Biochemist: The target is the terminase small subunit protein from Alphaproteobacteria: MAAERPTLFSETLAAEICRRLADGELLCDICRPTRMPSRDTVRRWQNENGPFRGQYAVARDQQADALAEEAVHIARNAEAGTVSMCKLQIETIKWLTAKIAPKRYGEKAVPEAAPAEASIGDAIEKGRERVARLRMGGG

The starting nanobody, numbered sequentially, is: QVQLQESGGGLVQAGGSLRLSCAASGNTRSIPFMGWYRQAPGKEREFVAGIISGDTRYADSVKGRFTISRDNAKNTVYLQMNSLKPEDTAVYYCAALTFKPINLYWGQGTQVTVSS

Computed backbone of the complex, before any changes:
Amino acid sequence: MAAERPTLFSETLAAEICRRLADGELLCDICRPTRMPSRDTVRRWQNENGPFRGQYAVARDQQADALAEEAVHIARNAEAGTVSMCKLQIETIKWLTAKIAPKRYGEKAVPEAAPAEASIGDAIEKGRERVARLRMGGG
Amino acid sequence: QVQLQESGGGLVQAGGSLRLSCAASGNTRSIPFMGWYRQAPGKEREFVAGIISGDTRYADSVKGRFTISRDNAKNTVYLQMNSLKPEDTAVYYCAALTFKPINLYWGQGTQVTVSS
């Protein structure tokens, strides 16, 4: 029999997803086998199940904390001969951390990303204002 | 624990195109980041393009000309390089960031030379 992906909420699968996220696995990799729900199904479970939504958020925060701690470790142990490579590694880790936990690490003002993110946010807002003016007759 | 193999480098005339590929093998259980860096003679290695969960970033010098993509089933990242310029001449390195352990792995590099 061909196996079908689960679509009904399962506490067992939800817990597995959260544990594996906290261990650093990507949702796309977790969801690849057909015994696991699709990514869209996981999104729906979050929308429909408040306890799971909370557990999922905690797992993502744990991922981000582990990455932040590793970045600090790399910075503390950098030596003169490895500084430039350590910088590349730290910059990549910072991007991943901000992607995983944007509210938590964006709120803590990750220095190198803030000006670029502000510029992107400004461009989006200017676009929204332009569209609003066109709909309201130039306002 | 992760090995990266680049391919697709070579000599191309200015304005031309190349497509780089990089396949990850070994323990590929969790690779949240894959990307491309480059190093020209006498310069430090610099970021070119990267991808995390479909979200992409590019160095300003390559925006609009280079496109990164990733095939998760094959654990392979691609860099489509269009409108190549002599200043794009460098060794291009594939990189992958793993989780547990958190580590950045590098390929051995592939030479891209753009002649005018």
């Amino acid at each position: 029999m061909a196996a079908e992906r689960p679509t009904l909420f399962s506490e067992t699968l939800a817990a597995e997803i959260c544990r594996r996220l906290a261990d650093g696995e990507l949702l796309c990799d977790i969801c690849r086998p057909t015994r696991m729900p699709s990514r869209d199904t996981v999104r729906r479970w979050q929308n429909e199940n408040g306890p799971f939504r909370g557990q999922y958020a905690v797992a993502r925060d744990q991922q981000a904390d582990a990455l932040a701690e590793e970045a600090v470790h790399i910075a503390r142990n950098a030596e003169a001969g490895t500084v430039s490579m350590c910088k590349l590694q730290i910059e990549t880790i910072k991007w991943l951390t901000a992607k995983i936990a944007p509210k938590r690490y964006g709120e803590k003002a990750v220095p190198e990303a803030a000006p670029a993110e502000a510029s992107i946010g400004d461009a989006i807002e200017k676009g929204r204002e332009r569209v609003a003016r066109l709909r309201m007759g130039g306002g | 624990q992760v090995q990266l193999q680049e391919s697709g480098g070579g000599l191309v005339q200015a304005g031309g195109s190349l497509r780089l590929s990089c396949a990850a093998s070994g323990n590929t259980r969790s690779i949240p980041f894959m990307g491309w860096y480059r190093q020209a003679p006498g310069k430090e290695r610099e970021f070119v393009a990267g991808i995390i969960s479909g979200d992409t970033r590019y160095a300003d010098s390559v925006k609009g000309r280079f496109t990164i993509s990733r095939d998760n089933a094959k654990n392979t990242v691609y860099l489509q390089m269009n409108s190549l310029k002599p200043e794009d001449t460098a060794v291009y390195y594939c990189a992958a960031l793993t989780f547990k352990p958190i580590n950045l792995y590098w390929g051995q590099g592939t030479q891209v030379t753009v002649s005018s």

Structural biologist: Every structure and binding outcome here is predicted rather than measured.

Biochemist: How would you describe the impact of F33W and K100G on binding?

Structural biologist: Strongly negative, most likely. Binder Phe33 rests against target Thr92 and Trp95, and binder Lys100 pairs with target Asp23. The variant has no reliable pose. Tryptophan may crowd the site, or glycine may loosen CDR3.

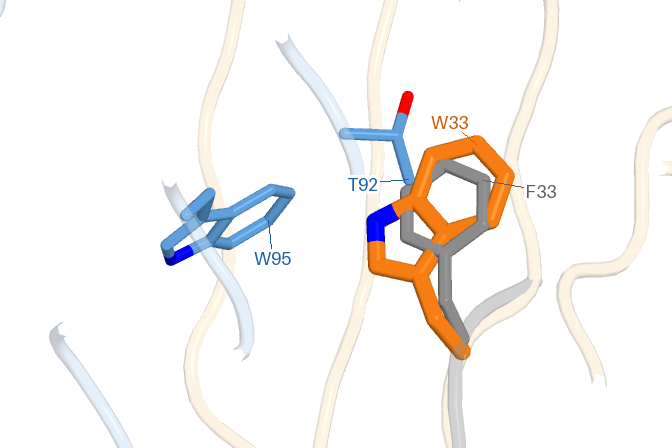
F33W overlaid on the earlier pose near target Thr92 and Trp95, with the old side chain gray, the new orange and target residues blue. Only one of the repeated predictions is pictured each time, with dashes for its possible hydrogen bonds; only those that persist from model to model count as bonds in the text.

Biochemist: Is the P32D, R57Y variant a stronger binder than the running best?

Structural biologist: No, it is predicted to be far weaker, with no settled placement. Binder Pro32 contacts target Leu26 and Leu96, while binder Arg57 lies against target Trp95. A charge between leucines is plausibly costly, though neither mutation is isolated.

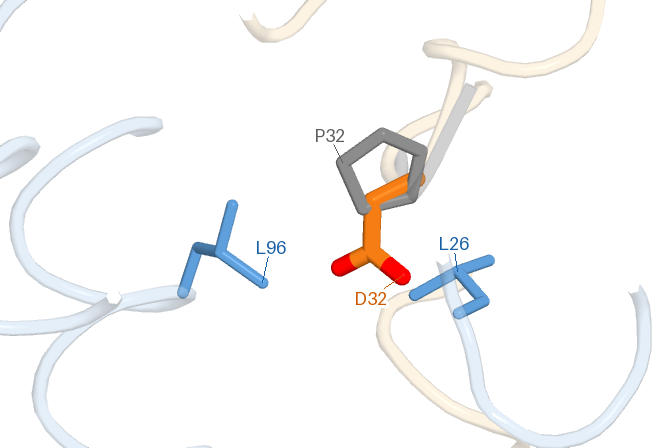
P32D overlaid on the earlier pose, with target Leu26 and Leu96.

Biochemist: How do D55L, L97N and F99L alter recognition of the target?

Structural biologist: Predicted recognition worsens sharply, and the pose becomes uncertain. D55L removes the charge pairing with target Lys99. L97N turns polar a side chain touching target Thr92, Ile93 and Leu96, and F99L removes the ring against target Asp23, Gly24, Gln63 and Leu67. Any could matter.

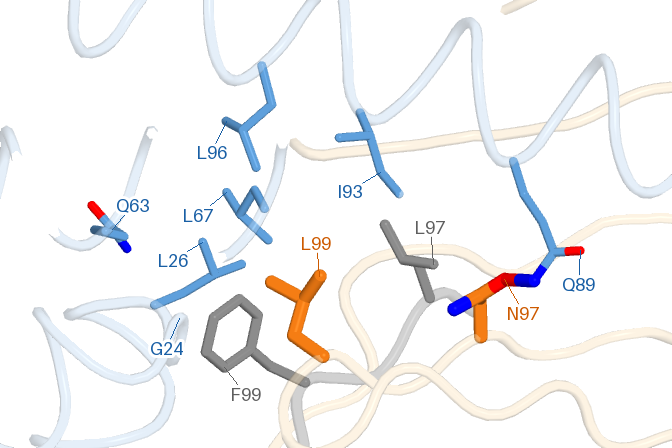
F99L and L97N, with target Gly24, Gln63, Leu67, Ile93 and Leu96.

Biochemist: Characterise the binding outcome of G50R.

Structural biologist: Severely impaired binding is expected. Binder Gly50, in CDR2, only grazes target Trp95. The variant finds no convincing placement, perhaps because arginine lacks room there.

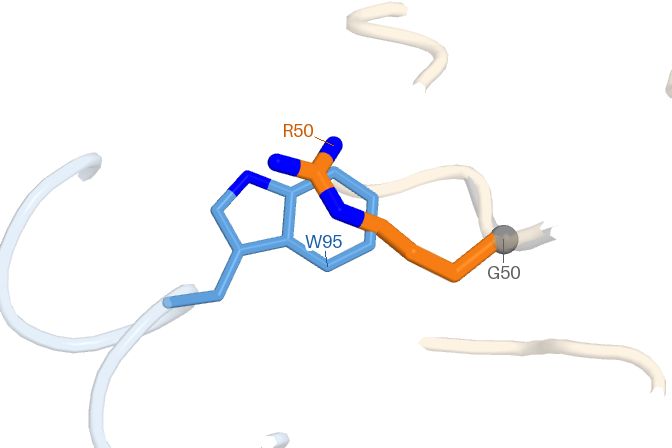
G50R overlaid on the earlier pose, with target Trp95.

Biochemist: What is the impact of R29K, G50Q and L104P?

Structural biologist: Very negative, by prediction, leaving no dependable pose. Binder Arg29 only brushes target Glu25 and Asp29. Likelier causes are filling binder position 50, or proline distorting CDR3 where Leu104 meets target Gln89.

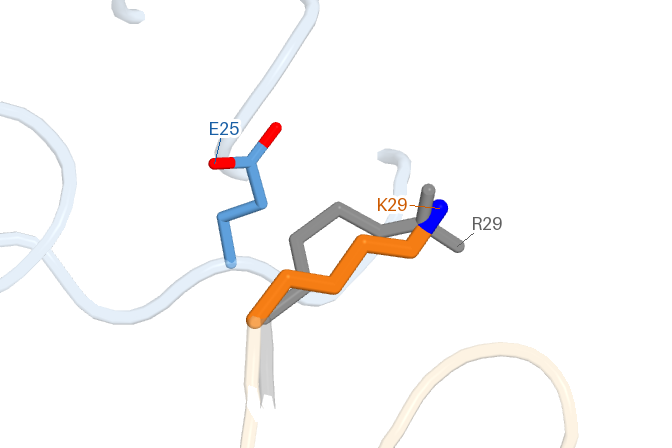
R29K overlaid on the earlier pose, with target Glu25.

Biochemist: Do S30T and P32I make a stronger binder?

Structural biologist: No, a much weaker one in the model. In CDR1, Ser30 hydrogen-bonds to the target's Gly24 backbone, and Pro32 touches its Leu26 and Leu96. Two branched side chains might reshape the loop, but no trustworthy pose shows how.

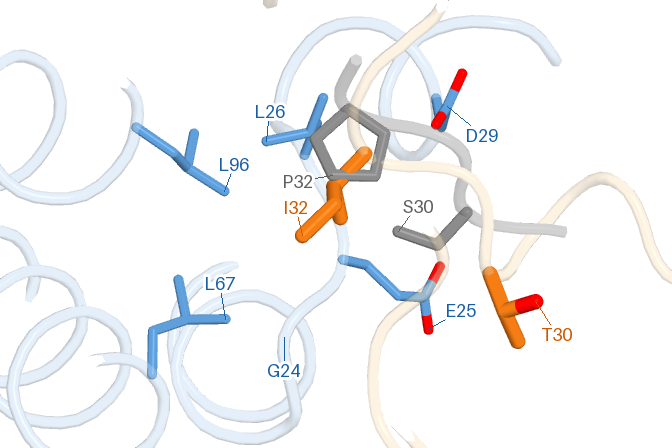
P32I and S30T, with target Gly24, Leu26 and Leu96.

Biochemist: How do G50L, S53A and F99E change recognition?

Structural biologist: Modelled recognition deteriorates greatly, without a clear pose. Binder Ser53 hardly reaches target Leu26, so I suspect the bulk at binder position 50, or the glutamate replacing a ring beside the target's acidic Asp23.

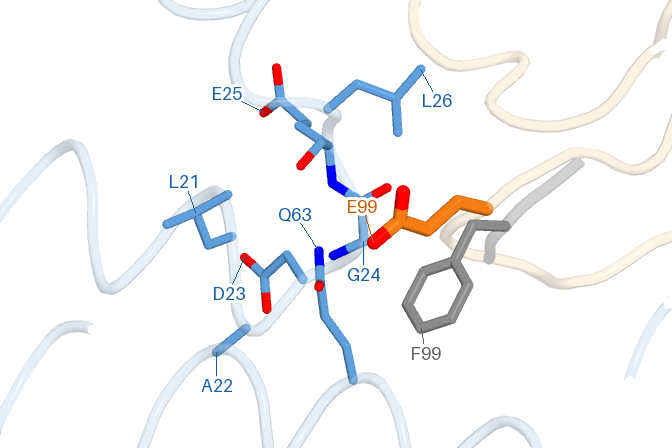
F99E overlaid on the earlier pose, with target Asp23, Gly24 and Gln63.

Biochemist: Characterise the outcome of F33Y, K100S and L104F.

Structural biologist: Improved predicted binding, making this the running best. Binder Tyr33 keeps the contacts with target Thr92 and Trp95. Binder Ser100 swaps the salt bridge with target Asp23 for a hydrogen bond to its backbone. Binder Phe104 reaches beyond target Gln89 to Thr92 and Ile93, and framework Glu44 gains a hydrogen bond to target Ser84. Broader coverage of that helix may help, but the mutations share the credit.

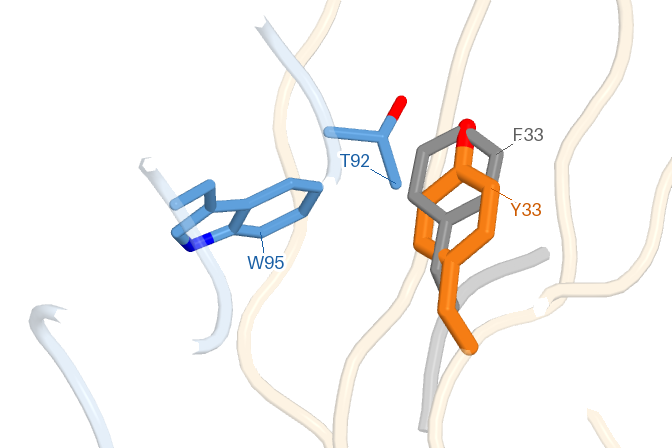
F33Y, with target Thr92 and Trp95.

Biochemist: How would you describe the impact of F99K, I102L and F104L?

Structural biologist: Heavily negative, the predictions suggest, with no credible pose. CDR3 loses its rings against target Leu67 and Ile93, while its Ile102, against target Ala66, Leu67 and Glu70, is replaced by a differently branched residue. Poorer hydrophobic packing is a reasonable guess.

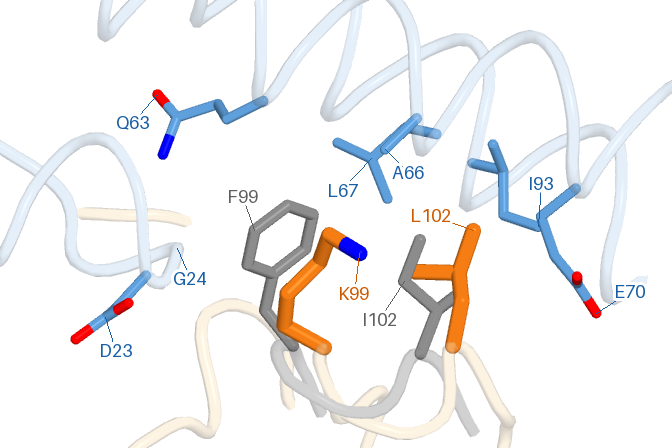
F99K and I102L overlaid on the earlier pose, with target Asp23, Ala66, Leu67 and Glu70.

Biochemist: Is the S53E, R57P, S100D variant stronger?

Structural biologist: No, it is computed to be far weaker. Binder positions 53 and 57 still touch target Cys28 and Trp95, respectively, but binder Asp100 loses the hydrogen bond to target Asp23. The two acids may repel, or proline may strain the binder's backbone.

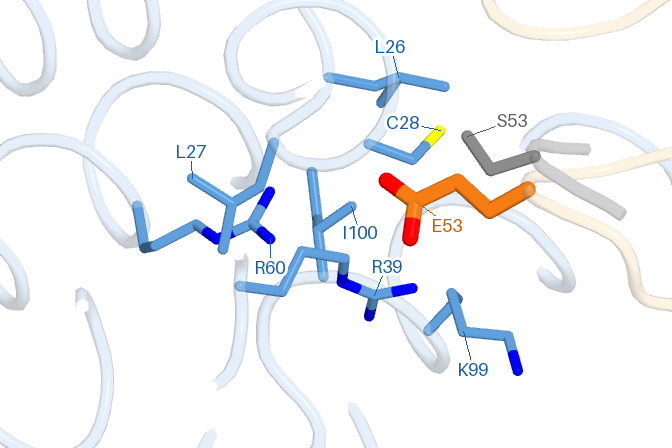
S53E, with target Leu26, Cys28, Arg39 and Arg60.

Biochemist: How do R29Y, R57L and I102L alter recognition?

Structural biologist: It worsens greatly in the prediction. Binder Tyr29 gains a hydrogen bond to target Glu25, and binder Leu57 still meets target Trp95. However, binder Leu102 loses target Ala66, and the framework bond to target Ser84 disappears. These modest shifts don't readily explain so large a drop.

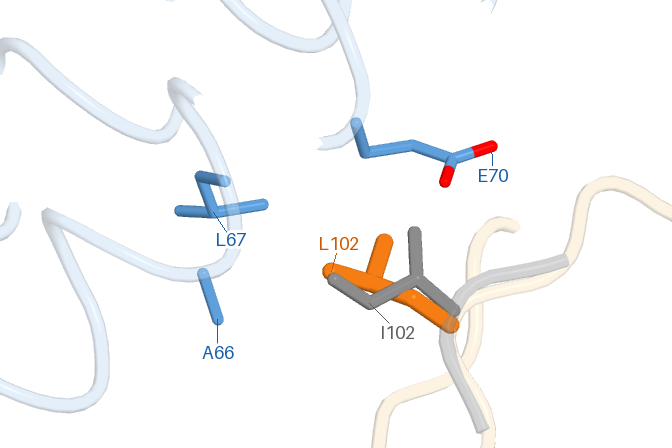
I102L, with target Ala66, Leu67 and Glu70.

Biochemist: Characterise the outcome of I52Y with S53E.

Structural biologist: Binding is predicted to improve, and both carry forward. Binder Ile52 touches target Trp95 and Leu96; tyrosine adds target Leu26, Lys99 and Ile100, plus a hydrogen bond to Arg60. Binder Glu53 shifts from target Cys28 to Leu26, bonds to the Leu27 backbone and forms a salt bridge with Arg60. CDR2 seems to fill this partly greasy, partly basic surface better, although binder Pro32 loses its leucine contacts.

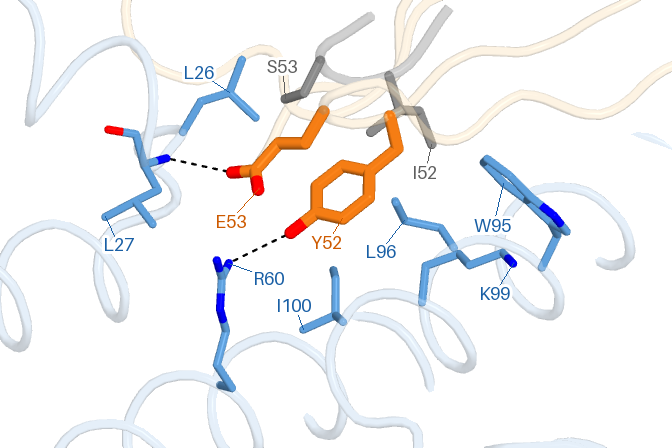
I52Y and S53E, with target Leu26, Leu27, Arg60 and Trp95.

Biochemist: What impact does G50N have?

Structural biologist: A very negative one is expected, with no reliable placement. Even asparagine, beside target Trp95, fares like the larger replacements, suggesting there is room only for glycine.

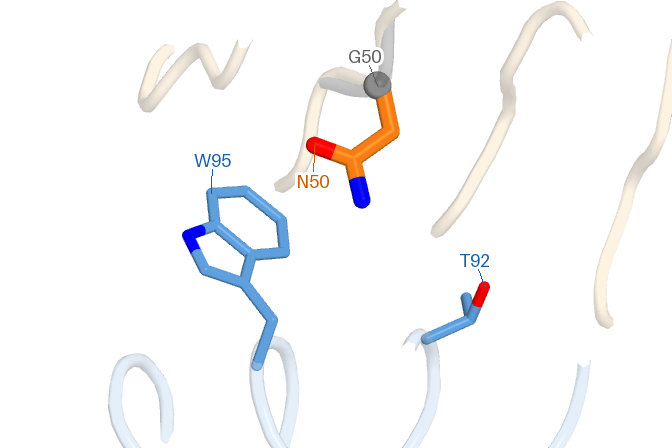
G50N overlaid on the earlier pose, with target Thr92 and Trp95.

Biochemist: Is the E53Y variant stronger than the running best?

Structural biologist: No, weaker by prediction. Binder Tyr53 lies against target Leu26, Cys28 and Arg39 and hydrogen-bonds to Arg39, but gives up the links to target Leu27 and Arg60. An acid may better suit a site between two arginines.

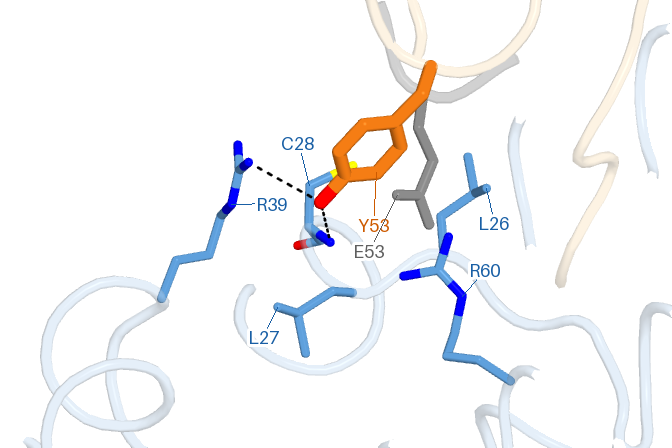
E53Y, with target Leu26, Cys28, Arg39 and Arg60.

Biochemist: How does S30T alone alter recognition?

Structural biologist: Predicted recognition improves, so it joins the running best. Binder Ser30 touches target Gly24 and bonds to the Asp23 backbone; threonine instead meets target Leu26 and Cys28 and hydrogen-bonds to Asp29. Its methyl group may favor that packing. CDR2 loses its polar links to target Arg60 and Leu27, so those appear dispensable.

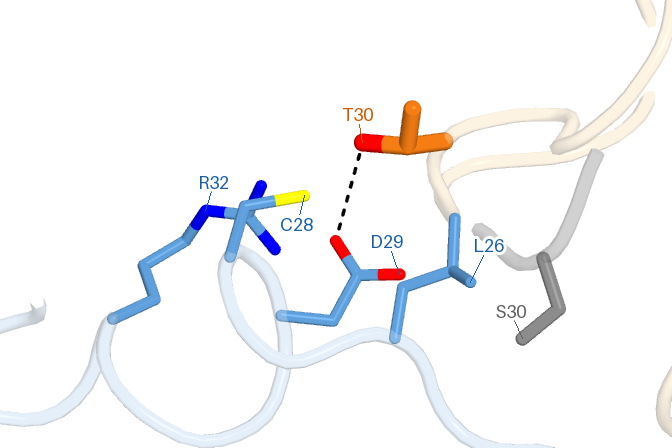
S30T, with the old binder overlaid on the new pose near target Leu26, Cys28 and Asp29.

Biochemist: Characterise the binding outcome of Y52H.

Structural biologist: Essentially unchanged in the model, so binder Tyr52 stays. Histidine retains target Trp95, Leu96 and Ile100 but loses Lys99, suggesting a smaller ring supplies the packing that matters.

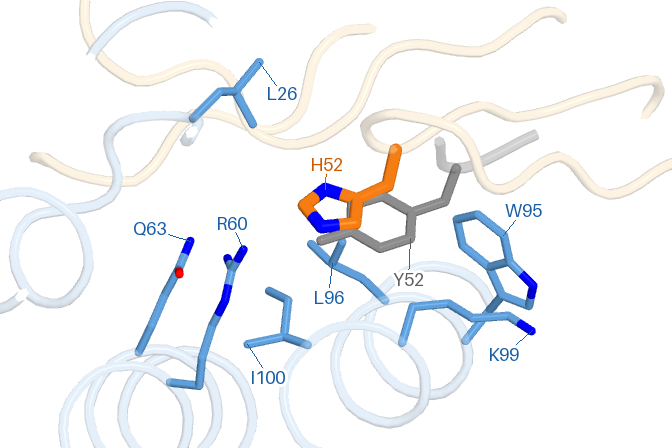
Y52H, with target Trp95, Leu96, Lys99 and Ile100.

Biochemist: How would you describe the impact of P32I, G54D and T98R?

Structural biologist: Positive, according to the prediction, and all are kept. Binder Ile32 extends proline's contact with target Leu26 to Gly24 and Leu67. Binder Asp54 forms a salt bridge with target Arg39, where glycine has no steady partner. Binder position 98 makes no lasting contact either way. Packing and charge pairing could both contribute. S30T with P32I fares badly in the starting design, so their value apparently depends on the surrounding residues.

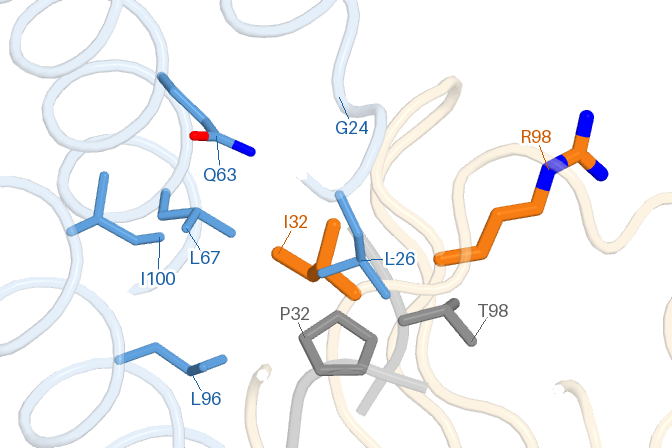
P32I and T98R, with target Gly24, Leu26 and Leu67.

Biochemist: Which design is best overall?

Structural biologist: The one from that step, predicted to be far better than the start, with a confidently modelled interface: QVQLQESGGGLVQAGGSLRLSCAASGNTRTIIYMGWYRQAPGKEREFVAGIYEDDTRYADSVKGRFTISRDNAKNTVYLQMNSLKPEDTAVYYCAALRFSPINFYWGQGTQVTVSS

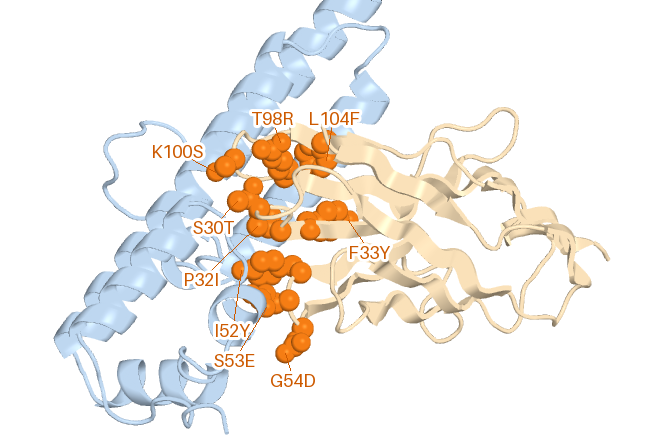
The final complex, with the target pale blue, the binder pale orange and side chains differing from the start as orange spheres.

Biochemist: What does this target want from a binder?

Structural biologist: The predictions favor aromatic binder residues at 33, 52 and 104 along the target helix from Gln89 to Ile100, with framework Tyr37, Arg45 and Trp106 covering target Met85 and Leu88. Hydrophobic binder Ile32, Leu97, Phe99 and Ile102 surround target Leu67.

Around that core, they favor complementary charges: binder Glu53 and Asp54 for target Arg39, binder Asp55 for target Lys99, and binder Arg29 for target Asp23 and Glu25. The binder's small, polar Thr30 and Ser100 suit target Gly24 and Asp23, respectively.

Most clearly, they disfavor replacing binder Gly50, and they prefer glutamate to tyrosine at 53. Charges at binder positions 32 or 99, an acid at 100, leucine at 102 and proline at 57 or 104 also look risky, though each appears only alongside other mutations.